The surface this binder covered was mostly one face of a long helix, together with the loop and the end of the helix just before it. A stripe of leucines and valines ran along that face, bordered by charged and polar side chains. The target was a MerR family transcriptional regulator from Actinomycetes, and the binder was a 63-residue minibinder that laid two helices against it.

Target sequence: MTERGEELGVYAISVVAQLVGTGQQNIRLYERKGLLTPDRTAGGTRQYSNADLAVLQRIGELLEEGLNLAGVAKVLELEAVNARLQGELSRLRSRRT

Starting binder: MNAKELLEWVQEAIRYLERLVEEFKAEGASIANLGAIRNIRKTLKRFRKIERLFIEEVKYEAQ

The two are predicted to dock like this:
Amino acid sequence: MTERGEELGVYAISVVAQLVGTGQQNIRLYERKGLLTPDRTAGGTRQYSNADLAVLQRIGELLEEGLNLAGVAKVLELEAVNARLQGELSRLRSRRT
Amino acid sequence: MNAKELLEWVQEAIRYLERLVEEFKAEGASIANLGAIRNIRKTLKRFRKIERLFIEEVKYEAQ
Repeated sequence: MTERGEELGVYAISVVAQLVGTGQQNIRLYERKGLLTPDRTAGGTRQYSNADLAVLQRIGELLEEGLNLAGVAKVLELEAVNARLQGELSRLRSRRT
Repeated sequence: MNAKELLEWVQEAIRYLERLVEEFKAEGASIANLGAIRNIRKTLKRFRKIERLFIEEVKYEAQ
């Protein structure tokens, strides 16, 4: 079996909607709210990365916990900041000799 | 940014998160507000953990 090594999975909106169980109109709403920024083809069609898929899955989890979109946006922002800080800490420690 | 600057940034973020929890509490006990408070407190816990690690890094750099 030959595995396709396509590192950059580029998904159409219909595919990501099916994968995360979220309607296409909701995904467009999340984009309008600034929760994700998908790439576009030369023809202007939205393309979603694996990172975008992870964000969409996270949005769904937070909504199920009872947050509204304003709360979701804030938690996502804070989680991204924390991840950056973890990376900065690792970078500082890798410079130790 | 050096470890001291990152620590200061982490501490500012912690103060912001603490204020944000208070703001949601003042808005009342809606389902959305309780969910937000719960998740922000989880994030606060993570920030306090990384604050301790940056405190150690600042001490290391000061030796």

The structures and binding effects described here, however plausible, were computed and not measured.

At the start, the binder's first helix put L6, W9, V10 and L17 against the stripe, while Y16 and L20 met target K74. Its second helix added T43, F47, I50, L53 and F54, with polar contacts from N39 at one end and E57 at the other. Each round tested one binder mutation against the parent sequence, meaning the best design up to that point.

Round 1 tried Y60Q, and the variant's predicted affinity for the target decreased. Y60, near the end of the second helix, had rested against target R96, whereas the glutamine variant could not be placed with confidence. An aromatic ring offers arginine a broad, flat surface, which glutamine probably could not replace.

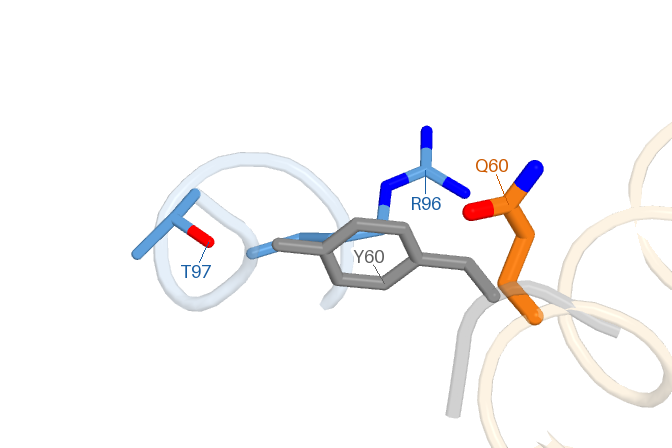
Y60Q beside target R96 and T97, with the old side chain in gray, the new one in orange and target residues in blue. Dashes in these pictures mark polar contacts in a single prediction; only those that persist from model to model count as bonds in the text.

In round 2, G35D made for a far worse predicted binder. G35, early in the second helix, had only grazed target E65 and L67, and no reliable pose emerged with aspartate. A likely explanation was that the mutation added bulk at a close approach and brought a negative charge near E65.

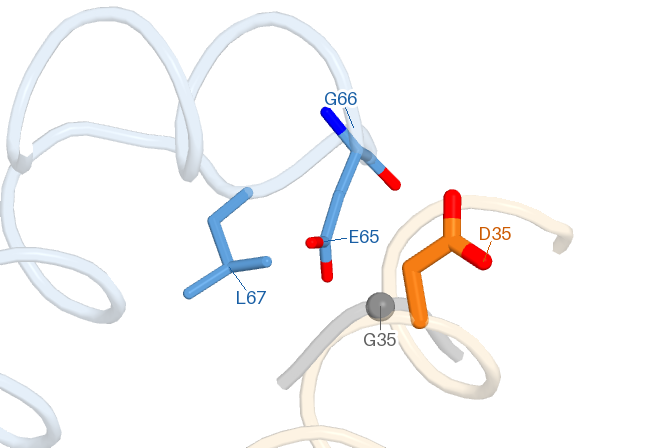
G35D laid onto the parent's pose, near target E65, G66 and L67.

The L6H variant of round 3 was predicted to bind less avidly than the parent sequence. In the first helix, L6 had packed against target E88 and L92. The variant's placement was uncertain, but a rigid ring may have fitted that spot less well than leucine.

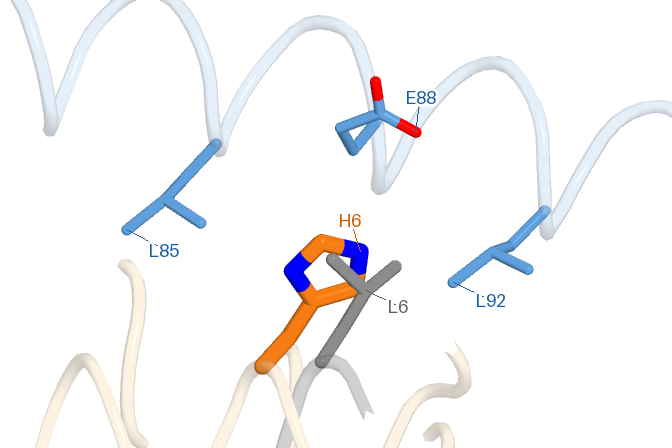
L6H with target L85, E88 and L92.

The computed verdict on Y60D, in round 4, was reduced binding. Aspartate might in principle have paired with target R96, but there was no dependable pose to show such a salt bridge. Opposite charge apparently did not make up for the tyrosine's contact with that arginine.

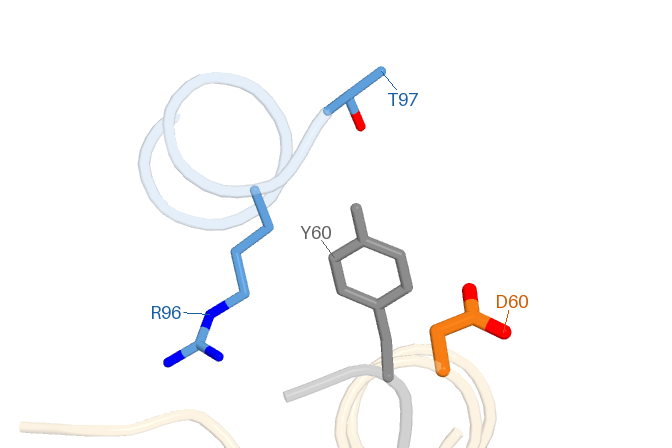
Y60D next to target R96 and T97.

With F54W in round 5, modelled affinity decreased sharply. F54 in the second helix had sat among target L85, L89 and L92, squarely on the hydrophobic stripe, and the tryptophan variant found no convincing position. Both side chains are aromatic, so the larger ring system was presumably the wrong size or shape for the space.

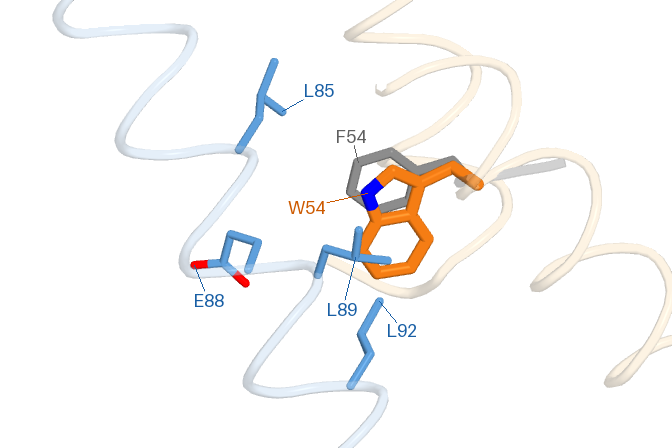
F54W superimposed on the parent's pose, with target L85, E88, L89 and L92.

Round 6 brought Y60R, which was predicted to make a worse binder. Where the tyrosine had leaned on target R96, the new arginine could not be reliably located. Repulsion between like charges was possible, but neutral, negative and positive replacements had all fallen short, which pointed to the missing ring as the common cause.

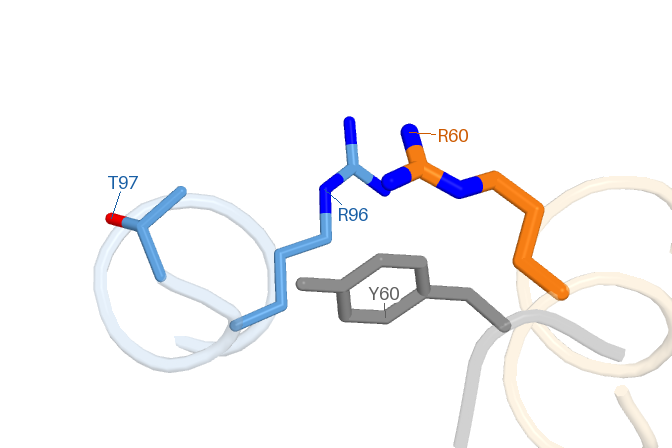
Y60R alongside target R96 and T97.

In round 7, the I50K variant was expected to bind much less avidly than the parent sequence. I50, one turn before binder F54, had lain against target L85 and Q86. The lysine's contacts could not be assigned, though burying a charge beside a leucine probably cost a good deal.

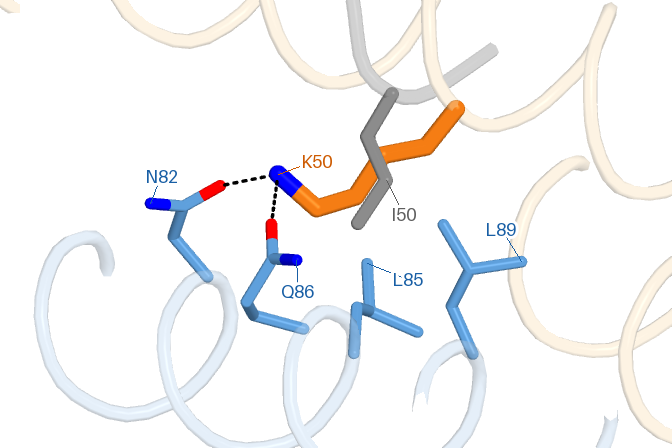
I50K among target N82, L85, Q86 and L89.

For E61S, in round 8, the predicted verdict was reduced binding. E61, near the binder's C terminus, had only brushed target L92, and the serine variant gave no trustworthy complex. The contacts did not explain this loss.

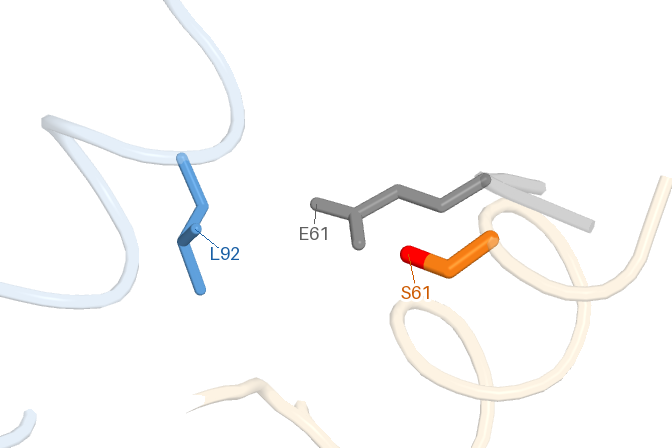
E61S near target L92.

Round 9 tested E57Y, and computed affinity fell steeply. E57, late in the second helix, had formed salt bridges with target R93 and R96 while touching L92. The variant's pose was unresolved, but an uncharged tyrosine could not have kept those bridges, and their loss was the likeliest cause.

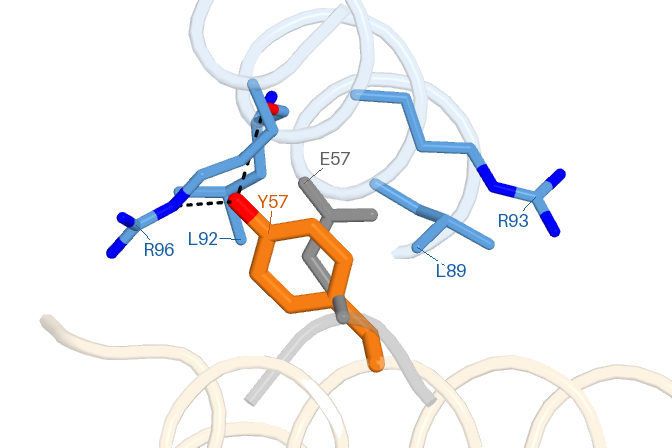
E57Y with target L89, L92, R93 and R96.

In round 10, R46S made for a better predicted binder. Midway along the second helix, R46 had made only glancing contact with target E79 and N82, whereas serine hydrogen-bonded to N82. Elsewhere, binder R38 gained a salt bridge to target E65 and binder N39 a hydrogen bond to target R58, although binder E57 came away from target L92. A short polar side chain may have let the helix settle more comfortably against the target. R46S was carried forward into the parent sequence.

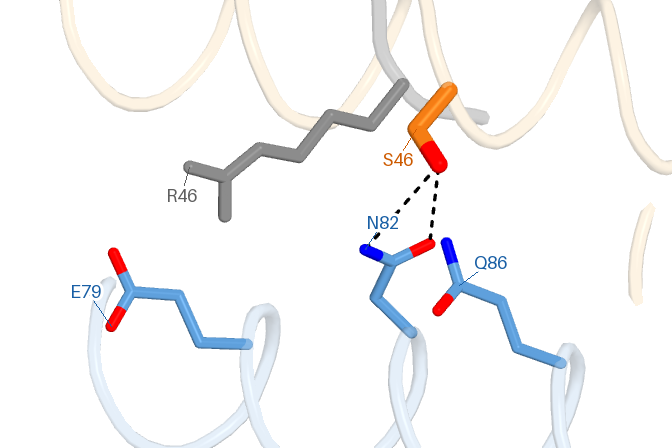
R46S facing target E79, N82 and Q86.

The A32F variant of round 11 was predicted to bind less avidly than the parent sequence. A32, near the start of the second helix, had skimmed G66 and L67 in the target's loop. Phenylalanine did press against G66, but binder N39 lost its contact with target V75, and binder T43 lost target L78. The bulky ring seemed to prop this end of the helix away from the stripe.

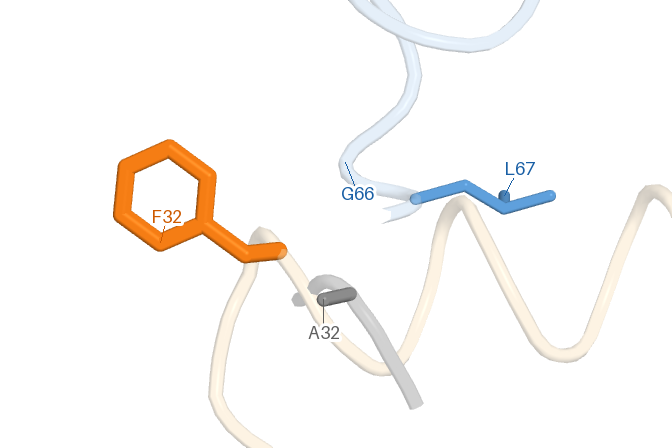
A32F beside target G66 and L67.

The modelled verdict on L6K, in round 12, was greatly reduced binding. The leucine had lain against target E88 and L92, and the lysine variant yielded no credible arrangement. Lysine might have been attracted to E88, but target R84 and R91 flanked that glutamate, so the neighbourhood may have been unfriendly to another positive charge.

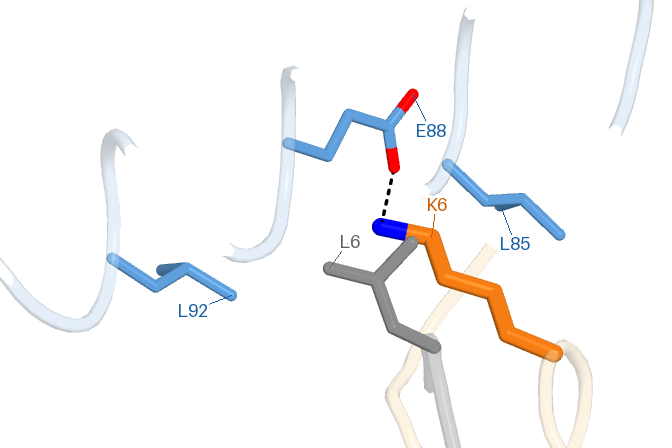
L6K with target L85, E88 and L92.

With T43I in round 13, predicted affinity increased. T43 in the second helix had touched target L78, and isoleucine kept that contact while also reaching target E79. Binder L20 also picked up contact with target K74. Isoleucine is branched like threonine but larger and without the hydroxyl, so it probably covered this part of the stripe better. T43I joined R46S in the parent sequence.

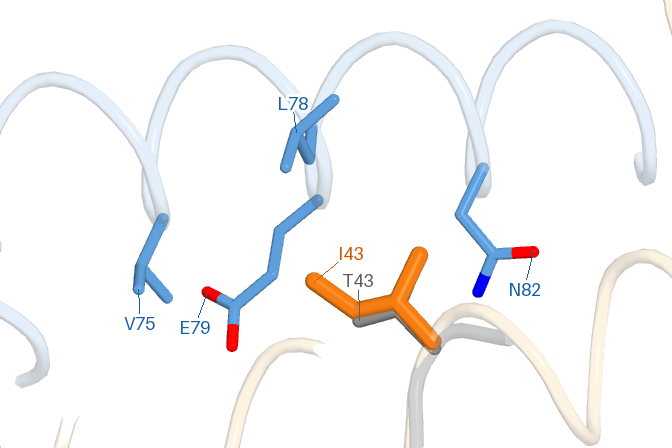
T43I among target V75, L78, E79 and N82.

Round 14 tried L17A, which was computed to make a better binder. Both the leucine and the alanine, in the first helix, contacted target L78, so the difference showed up in their neighbours. Binder Y16 gained a hydrogen bond and packing with target E77, and binder L20 reached target L78. Trimming the side chain plausibly relieved crowding and let the helix sit closer. L17A was kept as well.

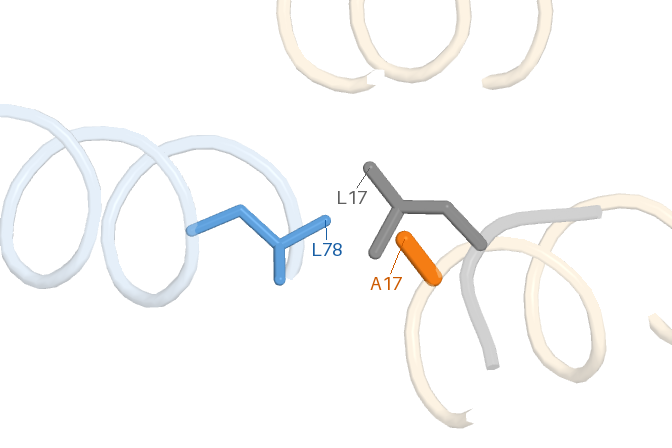
L17A opposite target L78.

In round 15, the L6E variant was expected to bind about as well as the parent sequence. Glutamate kept the leucine's contact with target E88, gave up target L92 and formed a salt bridge with target R84, at the price of sitting near the like charge of E88. Binder W9, F54 and E57 also lost contact with target V81, L85 and L92, respectively. The gains and losses appeared to cancel, and the parent kept its leucine.

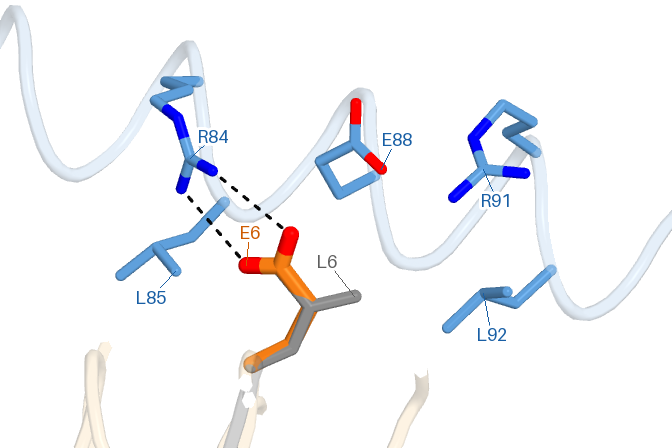
L6E with target R84, L85, E88, R91 and L92.

For V10M, in round 16, the predicted verdict was essentially unchanged binding. Valine and methionine both met target L85 from the first helix. With methionine, however, binder F47 and I50 no longer touched L85, and binder S46 lost a hydrogen bond to target Q86. The longer side chain may simply have taken over surface its neighbours had covered. V10M was not carried forward.

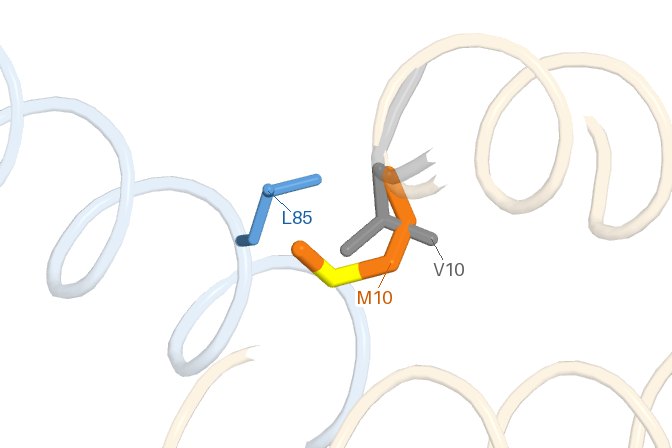
V10M against target L85.

The best design of the series was therefore L17A/T43I/R46S. It was predicted to bind far better than the starting binder, and its interface was modelled with confidence.

Final binder: MNAKELLEWVQEAIRYAERLVEEFKAEGASIANLGAIRNIRKILKSFRKIERLFIEEVKYEAQ

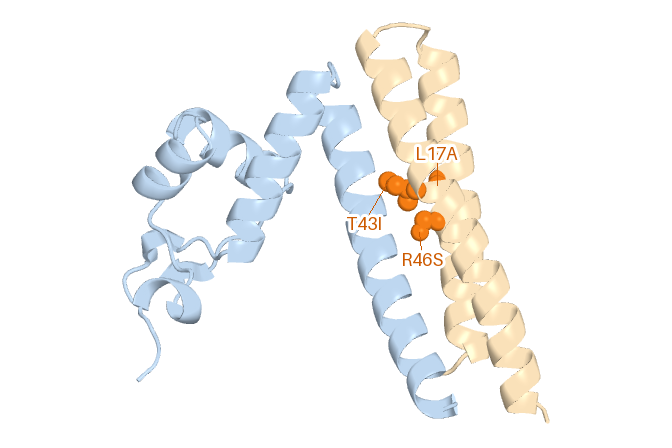
The final complex, with the target in pale blue, the binder in pale orange and the side chains of L17A/T43I/R46S as orange spheres.

Overall, the predictions favored a binder that covered the target's stripe of L78, V81, L85, L89 and L92 with nonpolar side chains of well-matched size. Binder W9, F47 and F54 supplied the rings, with L6, V10, L20, I50 and L53 filling in around them. Near target L78, the preference was for isoleucine at binder position 43 and a small alanine at 17.

Around that core, the models favored a short hydrogen-bonding side chain at binder position 46 for target N82 and Q86, and glutamate at 57 with tyrosine at 60 for target R96. Binder E61 was also worth keeping, and it paired with target R95 in the final model. At the other end, binder Y16 hydrogen-bonded to target K74 and E77, while binder R38 and N39 engaged target E65. The things the predictions argued against were a large ring at binder position 32, aspartate in place of G35, a charge at 50, an oversized aromatic at 54, and histidine or lysine at position 6, where leucine and glutamate did about equally well.